# Fitting a nanobody to yeast YDL144C

How does a binder grip a surface that mixes small hydrophobic side chains, exposed backbone and charged groups? Nonpolar patches need close packing, while polar groups need partners to replace the water they lose. This site on YDL144C, an uncharacterized protein from *Saccharomyces cerevisiae*, poses both problems.

Target sequence: MSRILVIGAGGVGVITALSLWLKKESDVSLVVRSDYDRVLKHGYTIESCDYGRLEGWRPHHIYSSVEDAASAADNQGYNYIVVTTKNIIDGPVNSRVSNIIRPVLEKNKELHGPQLTTHILLVQNGIDIEKEIWAEFPREQYRYTVLSGIQLIGSTKIGSGHISQVGQDHLSCGAFDPQDAAAIQAANDFVRMYSNEGQNFVEFDPRVRYSRWKKLLYNAAINTSTALVGLDVPRCLEFGVNKKSTEIEVFHPAMREIIAIAASEGIIIEEEFITMFTEITRKKVFKPSMCVDCEKGQLMELEVILGNPIRIAKRNGVATPTLSILYNLLVLVQAKLKERKGLLKFDEKTATLVDE

Starting nanobody (VHH): QLQLVESGGGLVQAGGSLRLSCTASGSTEAMGWFRQGPGKEREFVAVISGSGGKTYYVDSVKGRFTISRDNAKNTLYLQMNSLKSEDTAVYYCAARGYGDWSFDYWGKGTRVTVSS

Here is the predicted structure of the unmutated complex.
Amino acid sequence: MSRILVIGAGGVGVITALSLWLKKESDVSLVVRSDYDRVLKHGYTIESCDYGRLEGWRPHHIYSSVEDAASAADNQGYNYIVVTTKNIIDGPVNSRVSNIIRPVLEKNKELHGPQLTTHILLVQNGIDIEKEIWAEFPREQYRYTVLSGIQLIGSTKIGSGHISQVGQDHLSCGAFDPQDAAAIQAANDFVRMYSNEGQNFVEFDPRVRYSRWKKLLYNAAINTSTALVGLDVPRCLEFGVNKKSTEIEVFHPAMREIIAIAASEGIIIEEEFITMFTEITRKKVFKPSMCVDCEKGQLMELEVILGNPIRIAKRNGVATPTLSILYNLLVLVQAKLKERKGLLKFDEKTATLVDE
Amino acid sequence: QLQLVESGGGLVQAGGSLRLSCTASGSTEAMGWFRQGPGKEREFVAVISGSGGKTYYVDSVKGRFTISRDNAKNTLYLQMNSLKSEDTAVYYCAARGYGDWSFDYWGKGTRVTVSS
């Protein structure tokens, strides 16, 4: 019954589409950009700890762009838009979530007017990620809800059309507006459509804001630090002065600042989570996602992970000395990445940025 | 429209104590205290959960200030002990309504002056 468009065909997006497809309760479409021709011809090869090995797999529909998905002749309107892309709000304008989903929202409105409510599920890191949607799509012109997906999964695209999932899928899904009955119902419906008889863990999240601020302890302290220095978590901890300075002087202070900012927004996060998040990956030799993105030359989710909390802190009079240093150094790393990608140009003769 | 009214401000000597109150016109989720010192920006001080079971304090007041609430009276309190001159400020009560995004409701403030 539900028509679902999954946007983003990385490890997360493909497994999301697969889980929905396996449940047999949804019509599943996937936007597959660079891999479109390969997947059209051969399908995906998927090696999943949850779902086993699949060969030649495709969801019900694949498209090379969101525009193509929206303009398809048999499109009857999408009930859900699931966004699994990285949220790079300081990146190219066409990578903004509002611009990515606009063709679908416009087509849904054209097809159904006010009769179809579009459920926009953001499976992305950070806080205040829903605010762009509210700002860009006035409620008098569009019928939608905004849902939060916090996904913990070890899934990676390891080649064109080839997905490896080594970590069990855990999805927490809830409404950004806890007073929006339609959003709450849509989140519960998605949990049901995503659940595969204990092969994955999916749950309704009644406290989306709390969950996102809590996860931010790890993202804002550890993802950022590892990305800055290019080290996995165990190396960051072992290489510190007396094997202690990284956690005592960097991770813990950054996490305490996040707790203070969340508190200034009325969200109280228990200090015991500082220890929990410091220890959860101490013995796991891997690099968090921001570090991996940086090493691949990809732009980081810097603003939704650090920029947004710092702006809230300034508004609420909360000191952020540790986060501000991390942020300002990572702004330079992000500029370096942008320069390498041709998104920023420095004139070495004048020692200034090129304005255009 | 939720209304918040602070009271209990005044002049007190350093080392002294003062208790602030804030009465809300209806039920609230989290409530908190902010303050604005002379020539300074408003800053966060403390917050208490809707149930009253959880609290958070900024380091500068931890151990000296106690936030509490009486939900039967829709009233928030701030007990301020061992007051210092840097605690001189206008203290604002703030509340988050049920389902609100952030602190959307604010009182007009009550002045606390700590003399040395």

None of these binders has been made or tested, so all structures and binding effects are predictions. Numbering is sequential along each chain, not by an antibody scheme.

At the start, binder Phe44, Val47 and Tyr56 gather around target Ala263. In the binder's CDR3 loop, Phe103 covers target Ser264 to Gly266, and Trp101 lies against target Trp134, Phe176, Asp177 and Arg209. A script makes each variant by editing the best binder so far, called the reference.

## 1. What do Gly99 to Glu and Asp100 to Gly do?

Predicted binding is essentially unchanged, and the reference stays. The edits move a negative charge one step along CDR3. Glu99, like the glycine, only grazes target Asp177, Pro178 and Gln179, while Gly100 brushes target Arg209. Binder Tyr98 stops packing against Gln179, at no evident net cost.

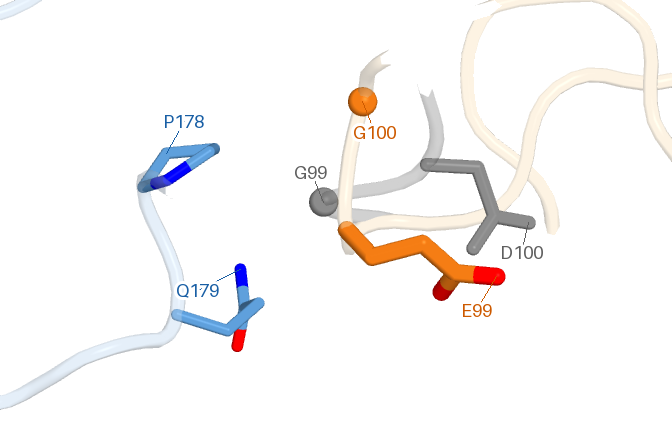
Gly99 to Glu and Asp100 to Gly, with old side chains in gray, new ones in orange, and target Pro178 and Gln179 in blue. Dashes in these pictures mark polar contacts in a single prediction; the description keeps to bonds found in a majority of the models.

## 2. What if Ser102 to Asn joins Gly99 to Glu and Asp100 to Gly?

This combination is computed to be probably unfavorable and is dropped. Ser102 only skims target Arg209 and Glu265, whereas Asn102 hydrogen-bonds to Arg209. However, the binder shifts and its Tyr98 again loses target Gln179, so the new bond may not repay the rearrangement.

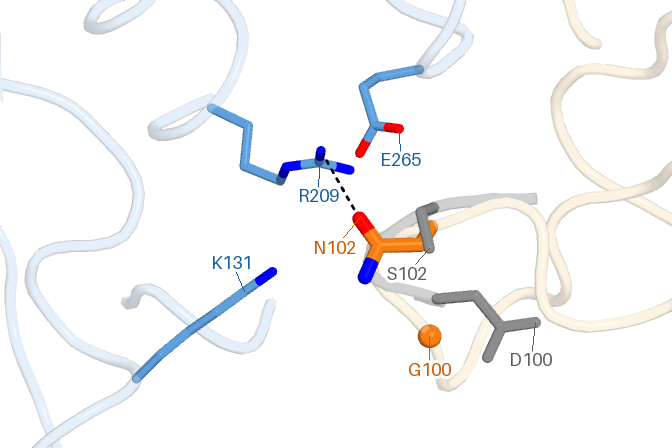
Ser102 to Asn and Asp100 to Gly, with target Lys131, Arg209 and Glu265.

## 3. How does Ala95 to Arg fare with Gly99 to Glu and Asp100 to Gly?

The variant is expected to be a far weaker binder and is discarded. It has no reliable placement on the target. The other two edits are neutral as a pair, which points to Arg95. Ala95 makes no lasting target contact, so a long, charged replacement may disrupt the base of CDR3 itself.

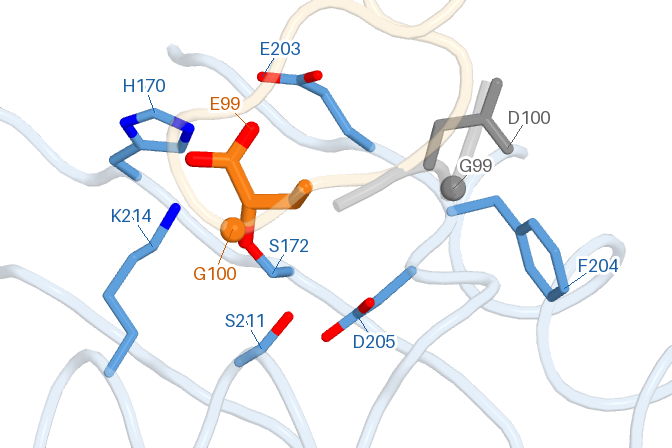
Gly99 to Glu and Asp100 to Gly in superimposed binders, with target residues including His170, Glu203 and Lys214.

## 4. What comes of Ala30 to Ser, Gly50 to Asp, Gly99 to Tyr, Asp100 to Gly and Trp101 to Arg?

Together they are predicted to boost binding, and all five enter the reference. Ser30 keeps alanine's packing against target Gly266 and adds a hydrogen bond to its backbone. Binder Arg96 also settles against Gly266, and Tyr99 takes over from Tyr98 at target Gln179.

Arg101 retains tryptophan's contacts with target Trp134 and Arg209 but gives up Phe176 and Asp177. Asp50 and Gly100 have no steady partners. The serine's bond is an appealing explanation, but no single edit can take the credit.

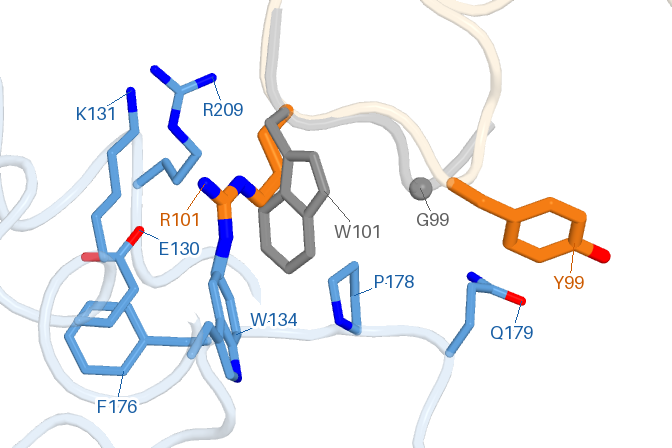
Trp101 to Arg and Gly99 to Tyr, with target residues including Trp134, Gln179 and Arg209.

## 5. What does Ser30 to Asp change?

This edit is predicted to destabilize the complex greatly, so Ser30 stays. Asp30 still touches target Gly266 but loses the hydrogen bond, and binder Arg96 leaves Gly266 too. A hydroxyl can donate to a backbone carbonyl and a carboxylate cannot, which plausibly explains the loss. Gains elsewhere, including a salt bridge from binder Lys62 to target Glu271, do not compensate.

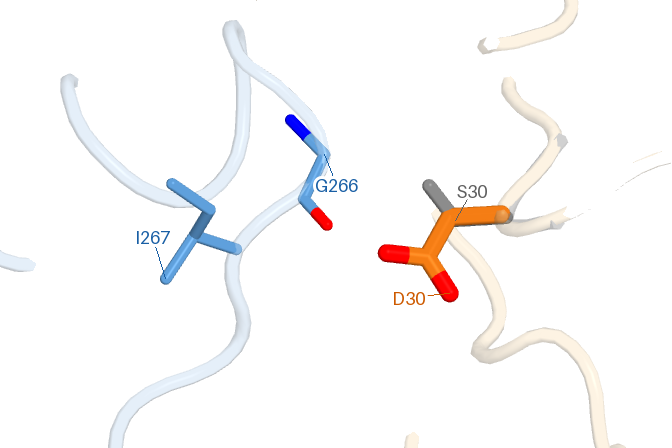
Ser30 to Asp, with target Gly266 and Ile267.

## 6. What about Ala95 to Thr with Tyr99 to Ser?

The pair is predicted to diminish binding slightly and is not kept. Tyrosine's packing against target Gln179 gives way to glancing contacts with Asp177 and Gln179. Position 95 still has no steady target partner, though branched threonine might crowd the loop's base. Either edit could be responsible.

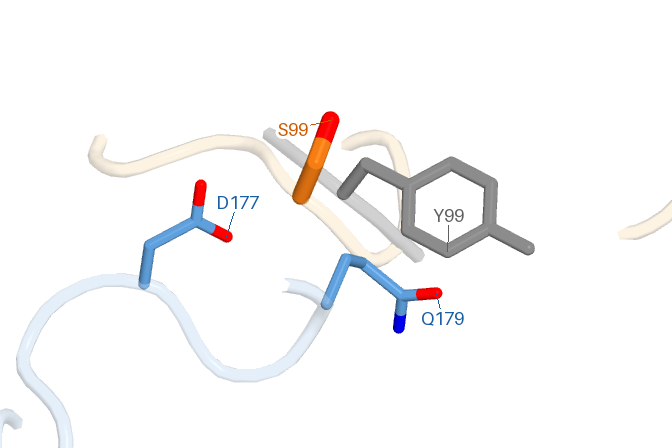
Tyr99 to Ser, with target Asp177 and Gln179.

## 7. How does Tyr99 to Thr compare?

It is computed to be slightly favorable and becomes the reference. Thr99 only brushes target Asp177 and Gln179, but binder Tyr98 regains its packing against Gln179. A smaller neighbor may leave it room to do so.

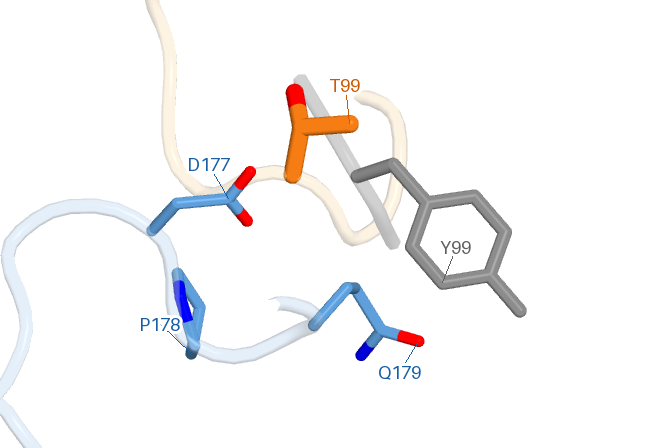
Tyr99 to Thr, with target Asp177, Pro178 and Gln179.

## 8. What follows from Asp50 to Gly, Thr99 to Ser and Gly100 to Asp?

Expected binding stays about level, and the reference holds. Neither residue at 50 engages the target, and Ser99 makes only light contacts. Asp100 keeps the bond from glycine's backbone to target Arg209 and adds packing against Pro178 and Arg209. The contacts do not explain why this brings no gain.

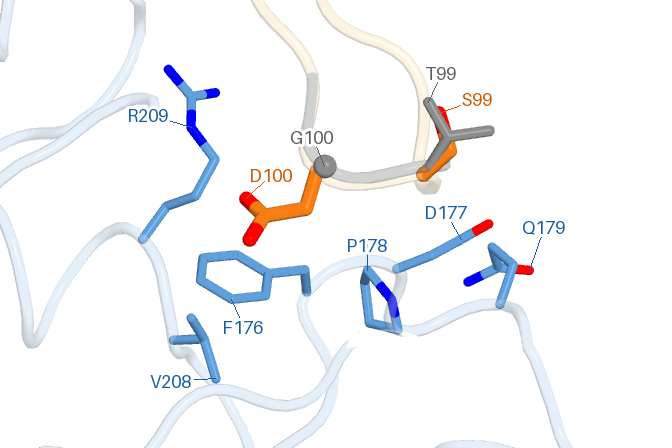
Gly100 to Asp and Thr99 to Ser, with target residues including Asp177, Pro178 and Arg209.

## 9. What happens with Ser49 to Asp and Thr99 to Ser?

This variant is expected to be a slightly stronger binder, and both edits carry forward. Where threonine only grazes the target, Ser99 hydrogen-bonds to Asp177 and packs against Gln179. Position 49 skims target Ile268 either way, and binder Arg101 now sits near the like charge of target Arg209.

The new hydrogen bond may supply the gain. Ser99 lacks it in variants 6 and 8, however, so it seems to depend on the surrounding sequence.

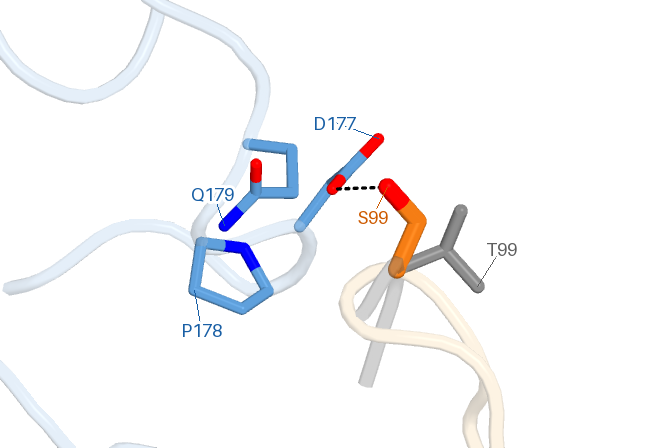
Thr99 to Ser, with target Asp177, Pro178 and Gln179.

## 10. What is the effect of Lys54 to Val, Thr55 to Trp and Phe103 to Ser?

The trio is predicted to diminish binding sharply and is rejected. No dependable bound arrangement emerges. In the reference, Lys54 lies against target Ile268 and forms a salt bridge with Glu270, while Phe103 covers target Ser264 to Gly266. Valine cannot supply that charge, nor serine that broad face, and Trp55 adds bulk where threonine hardly reaches Ile268. Any of these could contribute.

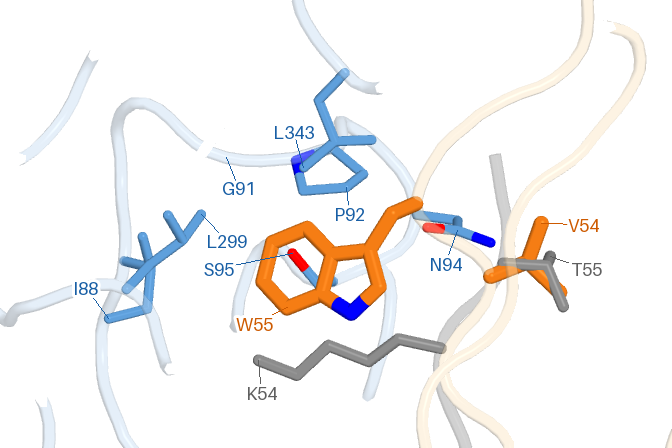
Thr55 to Trp and Lys54 to Val in superimposed binders, with target residues including Ile88, Pro92 and Leu299.

## 11. Where does Tyr98 to His lead?

The edit is computed to be roughly neutral, so Tyr98 remains. Histidine also rests against target Gln179 and bonds to it through its own backbone. Meanwhile, binder Ser99 loses its bond to target Asp177, and binder Arg101 loses both packing and like-charge proximity with target Arg209. These changes may cancel.

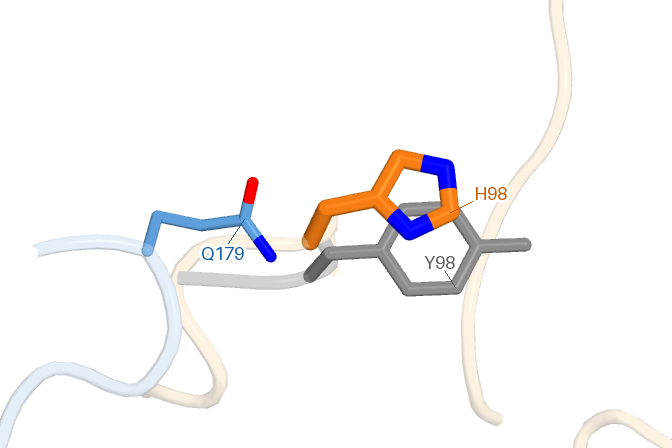
Tyr98 to His, with target Gln179.

## 12. How do Asp49 to Ser and Tyr98 to Trp fare?

Modelled binding hardly moves, and neither edit is kept. Trp98 packs against target Gln179 as tyrosine does, and position 49 still only grazes target Ile268. The larger ring apparently finds nothing more to hold.

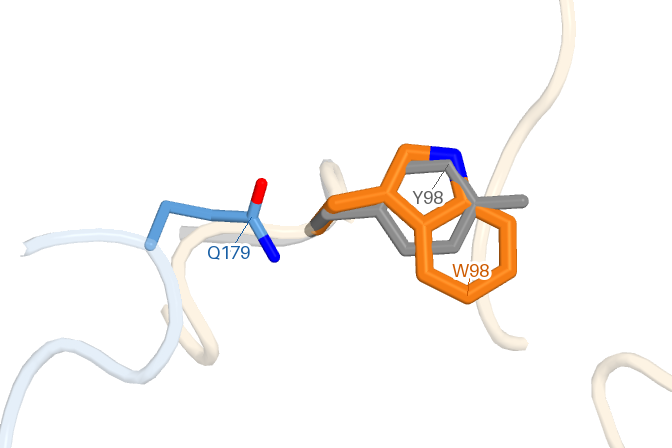
Tyr98 to Trp, with target Gln179.

## 13. What if Asp49 to Ser comes with Phe103 to Trp?

This pair is predicted to destabilize the complex, leaving the reference in place. Trp103 preserves phenylalanine's packing and hydrogen-bonds to the backbone of target Ser264. Other CDR3 contacts reshuffle: Arg96 and Tyr98 gain hydrogen bonds, Arg101 trades target Arg209 for a salt bridge with Asp177, and Ser99 loses its bond to that aspartate.

Ser49 is tolerated in variant 12, making tryptophan the likelier cause. Its bulk may strain the loop, though the contacts alone do not explain the loss.

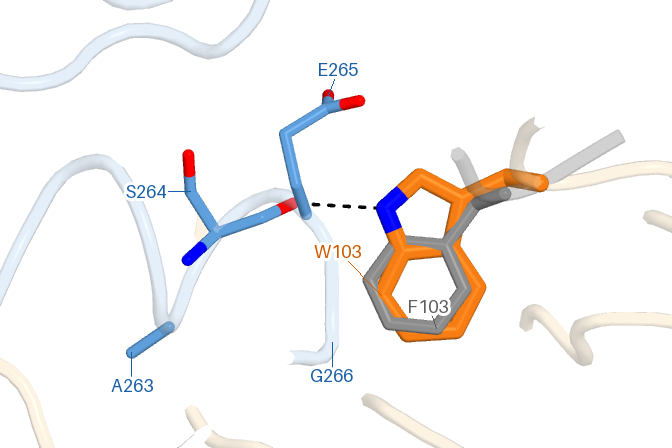
Phe103 to Trp, with target Ala263, Ser264, Glu265 and Gly266.

## 14. What do Glu29 to Asp, Asp49 to Ser and Tyr98 to Trp do together?

They leave predicted binding about the same and are not adopted. Neither acid at 29 holds a target contact, and positions 49 and 98 behave as in variant 12. Binder Arg96 gains a hydrogen bond to the backbone of target Glu265, without apparent benefit.

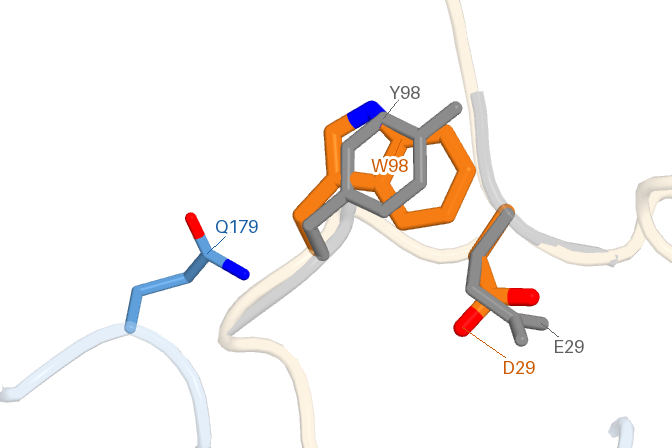
Tyr98 to Trp and Glu29 to Asp, with target Gln179.

## What does this target want from a binder?

The best design is variant 9, expected to be a far stronger binder than the start. It carries Ser30, Asp49, Asp50, Ser99, Gly100 and Arg101.

Final sequence: QLQLVESGGGLVQAGGSLRLSCTASGSTESMGWFRQGPGKEREFVAVIDDSGGKTYYVDSVKGRFTISRDNAKNTLYLQMNSLKSEDTAVYYCAARGYSGRSFDYWGKGTRVTVSS

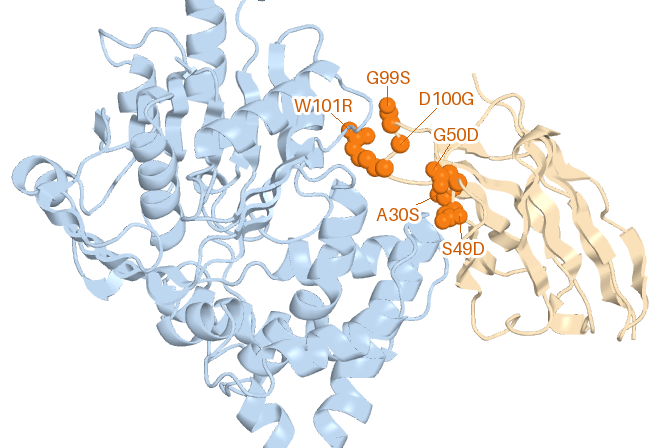
The final complex, with the target in pale blue, the binder in pale orange and side chains that differ from the start as orange spheres.

The predictions favor a hydrophobic binder face, with Phe44, Val47 and Tyr56 around target Ala263. Binder Phe34 and the backbone of Phe44 engage target Asn316. These positions are never edited, so their importance is inferred from contacts.

Along target Ser264 to Glu270, the favored binder residues are a small hydrogen-bond donor at 30, phenylalanine at 103 and probably lysine at 54. Near target Asp177 and Gln179, binder position 98 accepts several aromatic rings, while a small hydroxyl side chain has a slight edge at 99.

The predictions argue against aspartate at 30 and, from combined edits, against bulk at 95, tryptophan at 103, and replacing Lys54, Thr55 and Phe103 together. An added hydrogen bond does not guarantee better predicted binding when neighboring contacts rearrange.